Engineer: Which surface of Bacillus subtilis YkoP, an uncharacterized protein, does this 92-residue minibinder cover?

Target: MKTCFLSIWRVVDPIYFFFSRLSLIDNDQKSVFRVRLTKYKGHHVVLSDGTHIRKNDVLVKIHLHNIKLIRELQSIESAVRKGIIIYQKVYQSMPLLLDYINNHKKSEKIKGIIGITMLDKGVERLGFDVITPVNPFYRCFKKVSHVPILYLTSKPVSLRHLPNSSYLFISKEKLQKTYQKKD

Starting binder: SKSLPEIAANFVEKRIEAEGLDGLSKETKDTWKEAGRLLAKEVMERDLKIEEVEDVLRELVKAYGLKVSEQGIKVIVNAFKDLEGLYKSFQN

Modelled complex:
């Protein structure tokens, strides 16, 4: 998709599992996430619970902390077994993300969490919405005419790996409803 | 925390939903989820590869007397392919 590739800067294909330069959640041994606060710079999105995420909203950006996961997975050969373990570690980390938000000095300003993933099916069970990047070229062509958006057929090789990334979102409210402990 | 067998049961349930099979009886869904739990235990104990999962699943279904149709076998195997896919996406 030629026009989709012009938005490629927001695609972080191999990094969504491996990277954060920011603080770990305080309990490194218990969490697989690195986190930082960020101001959202993308287009307006509406999450499945009706929450609006707009430009400059404050979100917690998450990245997986790959060093811990690599150590745990080194003795395992089965990709299926590794997948089960990864899901468990991510699931166990979700309440820690909520604690991070609730204990942050800017807690009231934080609207939710954003991440980048190549996965769309497994993370839905955790409460994330999976949203693909918007194609500005497609929007412009839709306005003018129906000429060759379908022409975005076959930039076959160098860019096909980059446009497949999607964004994960979960609102603070959905995170609270899903993972907050009740007494 | 969520146990490893229960994670597999949840992936079976999600696969049922994704394939439009919500109309199955509760008993059928629960049976398929239980087969998923048993299979997850074998995956963890024996380090099973995805290529081995269907045969082991069929052995478990027979051994425990579980009523799982061929459609159920495919749904459960696909749920375990989803778990494999989670790891493979993590590598990229």
């Amino acid at each position: 998709m030629k026009t989709c590739f012009l938005s490629i800067w927001r695609v972080v294909d191999p990094i969504y599992f491996f990277f954060s330069r920011l603080s770990l959640i305080d309990n490194d041994q218990k969490s697989v996430f690195r986190v930082r606060l960020t101001k959202y710079k993308g287009h307006h999105v509406v999450l499945s619970d009706g929450t609006h995420i707009r430009k400059n909203d404050v979100l917690v950006k998450i990245h997986l902390h790959n060093i811990k996961l690599i150590r745990e997975l080194q003795s395992i050969e089965s990709a299926v077994r590794k997948g089960i373990i990864i899901y468990q570690k991510v699931y166990q980390s979700m309440p820690l993300l909520l604690d991070y938000i609730n204990n942050h000095k800017k807690s009231e300003k934080i609207k939710g969490i954003i991440g980048i993933t190549m996965l769309d099916k497994g993370v839905e069970r955790l409460g994330f919405d999976v949203i693909t990047p918007v194609n500005p070229f497609y929007r412009c062509f839709k306005k003018v005419s129906h000429v060759p958006i379908l022409y975005l057929t076959s930039k076959p090789v160098s860019l096909r790996h980059l446009p497949n990334s999607s964004y994960l979102f979960i609102s603070k409210e959905k995170l609270q409803k899903t993972y907050q402990k009740k007494d | 925390s969520k146990s490893l067998p229960e994670i597999a049961a949840n992936f079976v349930e999600k696969r049922i939903e994704a394939e439009g099979l919500d109309g199955l009886s509760k008993e059928t869904k629960d049976t398929w989820k239980e087969a998923g739990r048993l299979l997850a235990k074998e995956v963890m104990e024996r380090d099973l590869k995805i290529e081995e999962v269907e045969d082991v699943l069929r052995e478990l279904v027979k051994a425990y007397g579980l009523k799982v149709s061929e459609q159920g076998i495919k749904v459960i195997v696909n749920a375990f392919k989803d778990l494999e896919g989670l790891y493979k996406s993590f590598q990229n």

Analyst: Mainly the target helix from Ala79 to Tyr91 and the loop leading into it, plus patches around Leu64 to Leu69 and Leu119 to Arg125. The surface mixes hydrophobic side chains with charged ones. Every structure and outcome here comes from computation, with no experiment behind it.

Engineer: What does S89I/N92Q do? Binder Ser89 rests against target Leu119, while Asn92 has no stable partner.

Analyst: The design ranks about level with the start, so neither edit stays. Ile89 trades target Leu119 for Thr117, Met118 and Asp120, and binder Gln92 also reaches Met118. The packing seems to shift without improving.

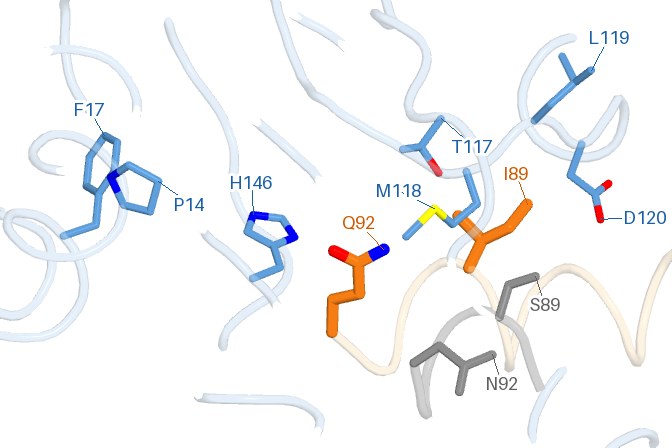
S89I/N92Q, with old side chains gray, new ones orange and target residues, including Thr117 to Asp120, blue. Here and below, any dashes link polar atoms that lie close in one sampled model; the text counts only contacts that most of the models share.

Engineer: And D47S/N92D? Binder loop residue Asp47 forms a salt bridge with target Arg81 and hydrogen bonds to the backbone of Glu77 and Ser78.

Analyst: That ranks lower than the start. Ser47 offers only a hydrogen bond to target Arg81, and Asp92 grazes target Met118. Losing the charge pair and backbone bonds is the likely cost, though the edits are not separated.

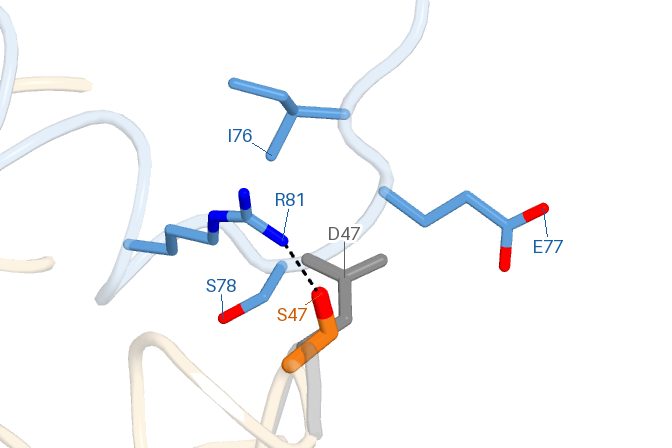
D47S beside target Glu77, Ser78 and Arg81.

Engineer: How about N10Q/G85I? Binder Asn10 has a backbone hydrogen bond with target Arg125, and Gly85 makes no lasting contact.

Analyst: The ranking hardly moves, and the start remains the best design so far. Gln10 bonds to target Tyr87 instead, while Ile85 meets target Lys121. Binder Phe11 loses target Gly122, so gains and losses may cancel.

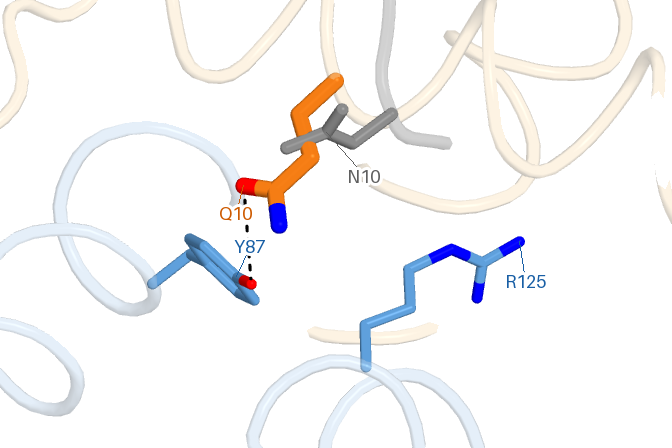
N10Q with target Tyr87 and Arg125.

Engineer: K2E reverses a charge. Binder Lys2 lies against target Tyr91, with a backbone hydrogen bond to Gln88. What happens?

Analyst: It roughly ties with the start and is set aside. Glu2 keeps both interactions, which suggests that neither depends on the side chain's charge.

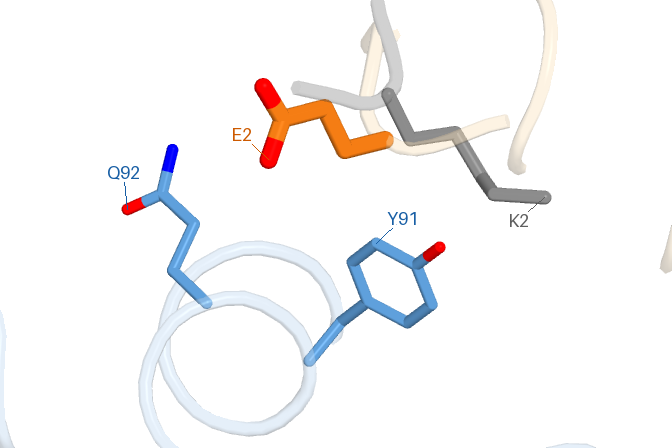
K2E near target Tyr91 and Gln92.

Engineer: What about L83Y, in the binder's fourth helix, where the leucine touches target Ile84?

Analyst: It ranks about the same, so leucine stays. Tyr83 spreads across target Gly83, Ile84 and Tyr87, but binder Lys2 and Leu4 lose hold of target Gln88, perhaps offsetting the broader contact.

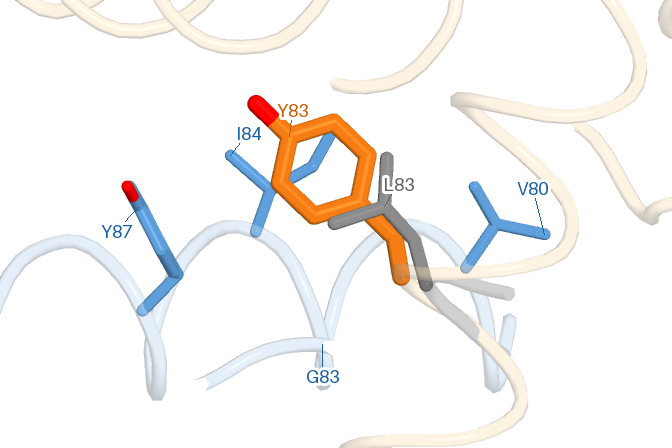
L83Y among target Val80, Gly83, Ile84 and Tyr87.

Engineer: In the same helix, Leu86 touches target Tyr87 and Leu119, and Phe90 touches target Leu64, Asn66, Leu69 and Ile86. How does L86F/F90I fare?

Analyst: It ranks higher and becomes the best design so far. Phe86 keeps the leucine's partners and adds target Ile86. Ile90 sits against target Leu69 and Ile86, with a backbone hydrogen bond to Asn66. Moving the aromatic ring back one helical turn may fit this hydrophobic patch better, but neither edit can be credited alone.

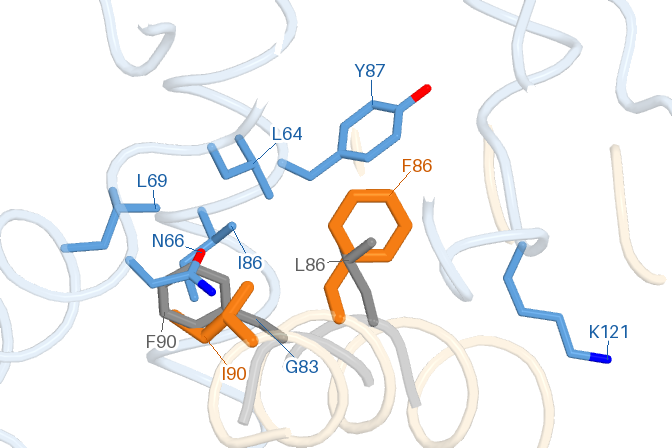
L86F/F90I with target Asn66, Leu69, Ile86 and Tyr87.

Engineer: With that pair in place, what does Q91M do? Binder Gln91 has no consistent contact with the target.

Analyst: The design ranks slightly higher, and the edit is carried forward. Met91 reaches target Ile70, so its flexible, nonpolar side chain probably extends the hydrophobic contact a little.

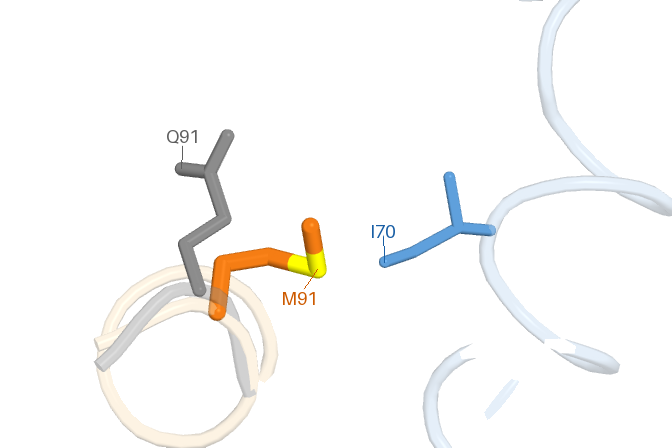
Q91M next to target Ile70.

Engineer: And F86Y/I90M? In the current model, binder Phe86 contacts target Ile86, Tyr87 and Leu119, while Ile90 leans on target Leu64.

Analyst: This pair ranks lower and is dropped. Tyr86 hydrogen bonds to the backbone of target Val123 but leaves Ile86. Met90 contacts target Asn66, Leu69 and Ile86. The hydroxyl may draw the ring out of its hydrophobic seat, although the methionine could also be responsible.

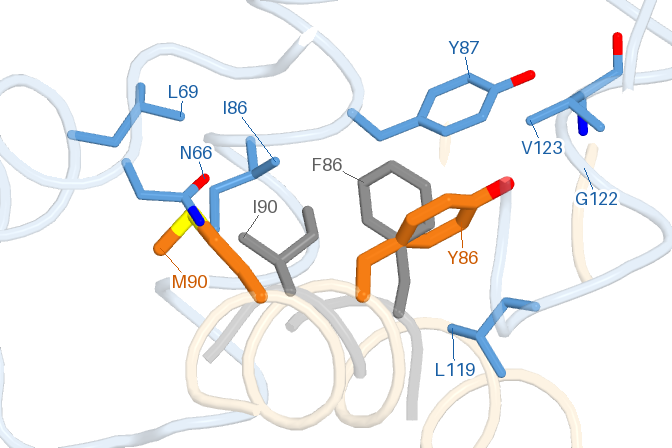
F86Y/I90M with target Asn66, Ile86, Tyr87 and Val123.

Engineer: What of S89V/I90F, where the binder's serine touches target Leu119 and its isoleucine target Leu64?

Analyst: It ranks lower than the best design so far. Val89 meets target Met118 and Leu119, and Phe90 meets target Leu64, Ile86 and Leu119. Meanwhile binder Met91 loses target Ile70, and binder Tyr87 loses its hydrogen bond to target Lys82. The added bulk of the pair may displace these neighbours.

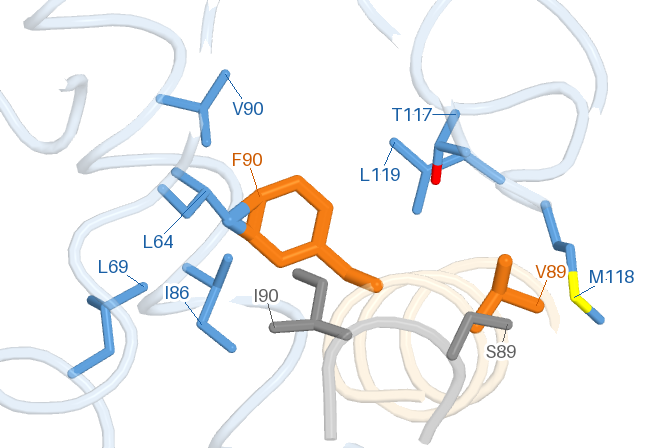
S89V/I90F with target Leu64, Ile86, Met118 and Leu119.

Engineer: K2M/K14D replaces two binder lysines. Lys2 still contacts target Gln88 and Tyr91, and Lys14, in the first helix, now pairs with target Glu124. Where does it land?

Analyst: Higher, making it the new best design so far. Met2 preserves the lysine's contacts, while Asp14 forms a salt bridge with target Arg125. Binder Asn10, Phe11 and Phe86 also gain packing, on target Arg125, Lys121 and Gly83 respectively. An acid facing the arginine plausibly helps, as might a nonpolar chain against target Tyr91, but their shares are unknown.

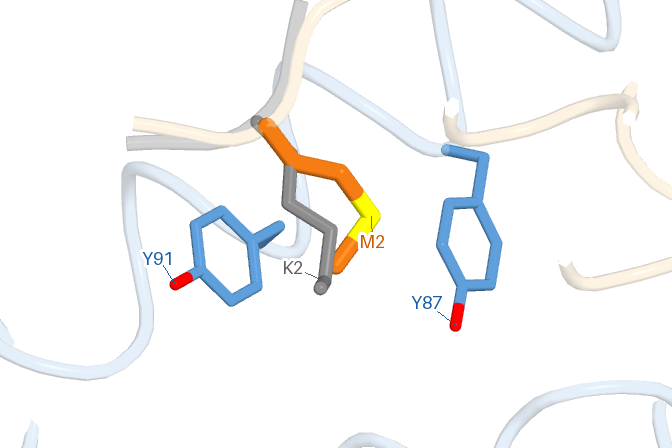
K2M beside target Tyr87 and Tyr91.

Engineer: Building on that, what about Y87W? The binder's Tyr87 lies against target Ala79, Lys82 and Ile86, and hydrogen bonds to that lysine.

Analyst: There is no real change in rank, and tyrosine stays. Trp87 additionally reaches target Ile70 and Leu73 but gives up the hydrogen bond, and binder Ile90 loses its backbone bond to target Asn66. Extra packing may simply compensate for lost polar contacts.

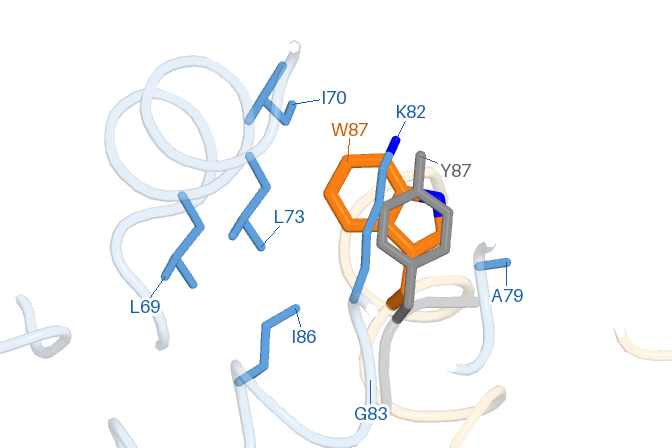
Y87W among target Ile70, Leu73, Ala79, Lys82 and Ile86.

Engineer: And I7S, in the first helix? Binder Ile7 rests on target Tyr87 and Gln88.

Analyst: It ranks alongside the best design so far and is not kept. Ser7 still touches target Tyr87 and hydrogen bonds to Gln88, which may make up for its smaller hydrophobic surface.

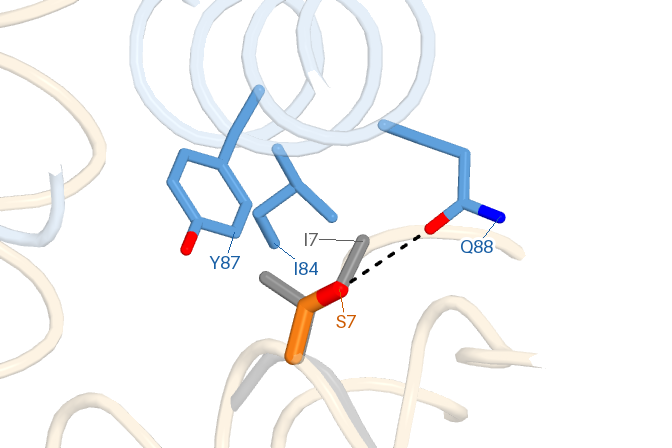
I7S near target Ile84, Tyr87 and Gln88.

Engineer: How does N10E/Y87F compare? Binder Asn10 now lies against target Arg125, and binder Tyr87 has its packing and its bond to target Lys82.

Analyst: It ranks lower. Glu10 gains a salt bridge with target Arg125, while Phe87 keeps the packing without the hydrogen bond. Unlike tryptophan, phenylalanine reaches no new partners to offset that loss, which could explain the result. Another acid close to binder Glu13 and Asp14 could also be unfavorable.

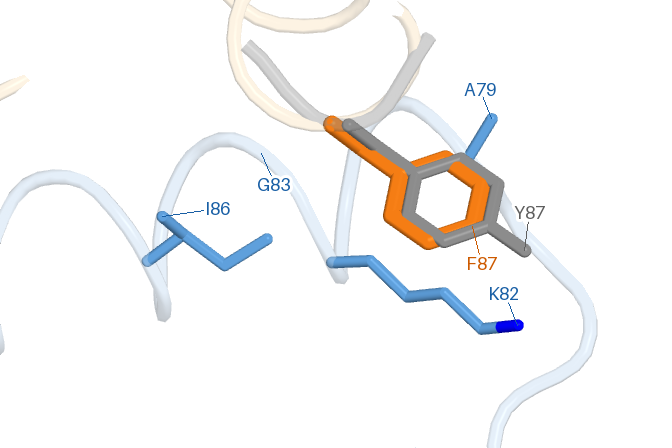
Y87F with target Ala79, Lys82, Gly83 and Ile86.

Engineer: What does L57I do? Leu57, in the binder's third helix, has no regular partner on the target.

Analyst: The rank is essentially unchanged, and leucine is retained. Ile57 makes no lasting target contact either, as one might expect of a conservative swap outside the interface.

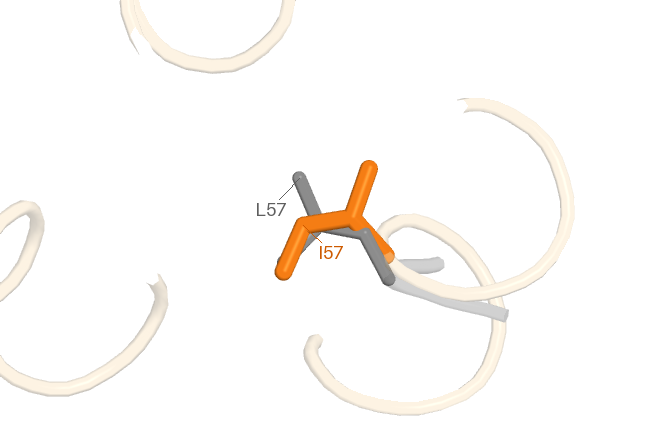
L57I, with no target residue near enough to show.

Engineer: And V43F, in the second helix, where the binder's valine sits against target Val80 and Arg81?

Analyst: That design ranks lower. Phe43 keeps both partners and adds a backbone hydrogen bond to target Arg81. However, binder Met44 loses target Arg81 and Ile85, and binder Asp47 no longer packs against target Ser78. The ring probably crowds a site that valine already fills.

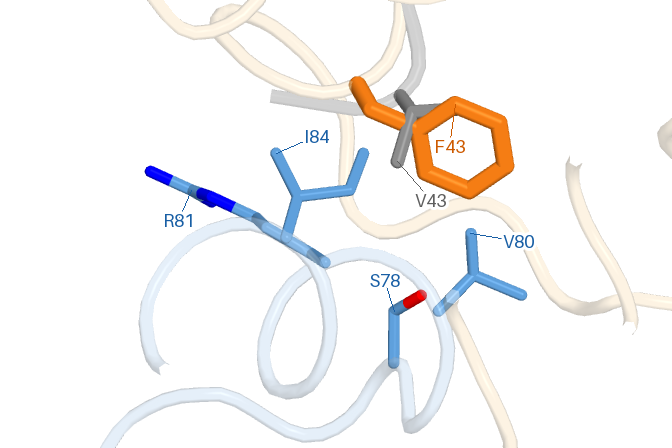
V43F with target Ser78, Val80, Arg81 and Ile84.

Engineer: Which design is best overall?

Analyst: The one carrying K2M/K14D/L86F/F90I/Q91M. It ranks far higher than the start, and its interface is predicted with confidence.

Its sequence: SMSLPEIAANFVEDRIEAEGLDGLSKETKDTWKEAGRLLAKEVMERDLKIEEVEDVLRELVKAYGLKVSEQGIKVIVNAFKDLEGFYKSIMN

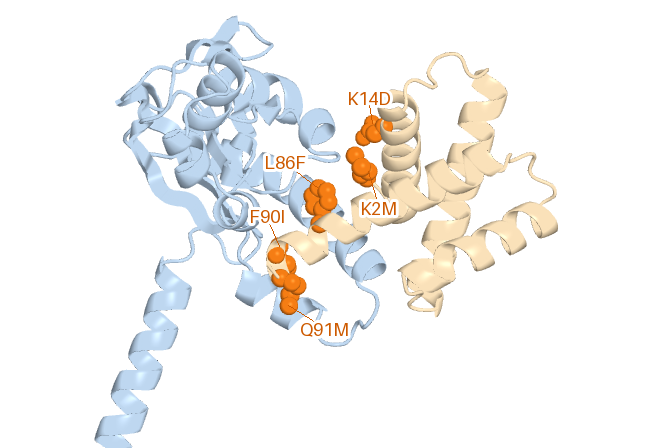
The whole final complex, with the target pale blue, the binder pale orange and side chains that differ from the start as orange spheres.

Engineer: So what does this target want from a binder?

Analyst: The predictions favor hydrophobic cover along the target helix from Ala79 to Tyr91, supplied by binder residues such as Leu4, Phe11, Val43, Met44 and Leu83. In the binder's fourth helix, they favor Phe86 together with the smaller, branched Ile90 around target Ile86, with a slight benefit from Met91 on target Ile70. Binder position 87 suits an aromatic residue that either bonds to target Lys82, as tyrosine does, or reaches further, as tryptophan does.

They also favor acids facing the target's arginines: binder Asp47 at Arg81, where it holds the adjacent loop backbone too, and binder Asp14, introduced together with Met2, at Arg125. Binder positions 2, 7, 57 and 83 tolerate the single edits described.

The models argue against a bulky ring at binder position 43 and against the pairs D47S/N92D, F86Y/I90M, S89V/I90F and N10E/Y87F. A new contact does not by itself raise predicted binding, so weigh it against what the old side chain and its neighbours give up.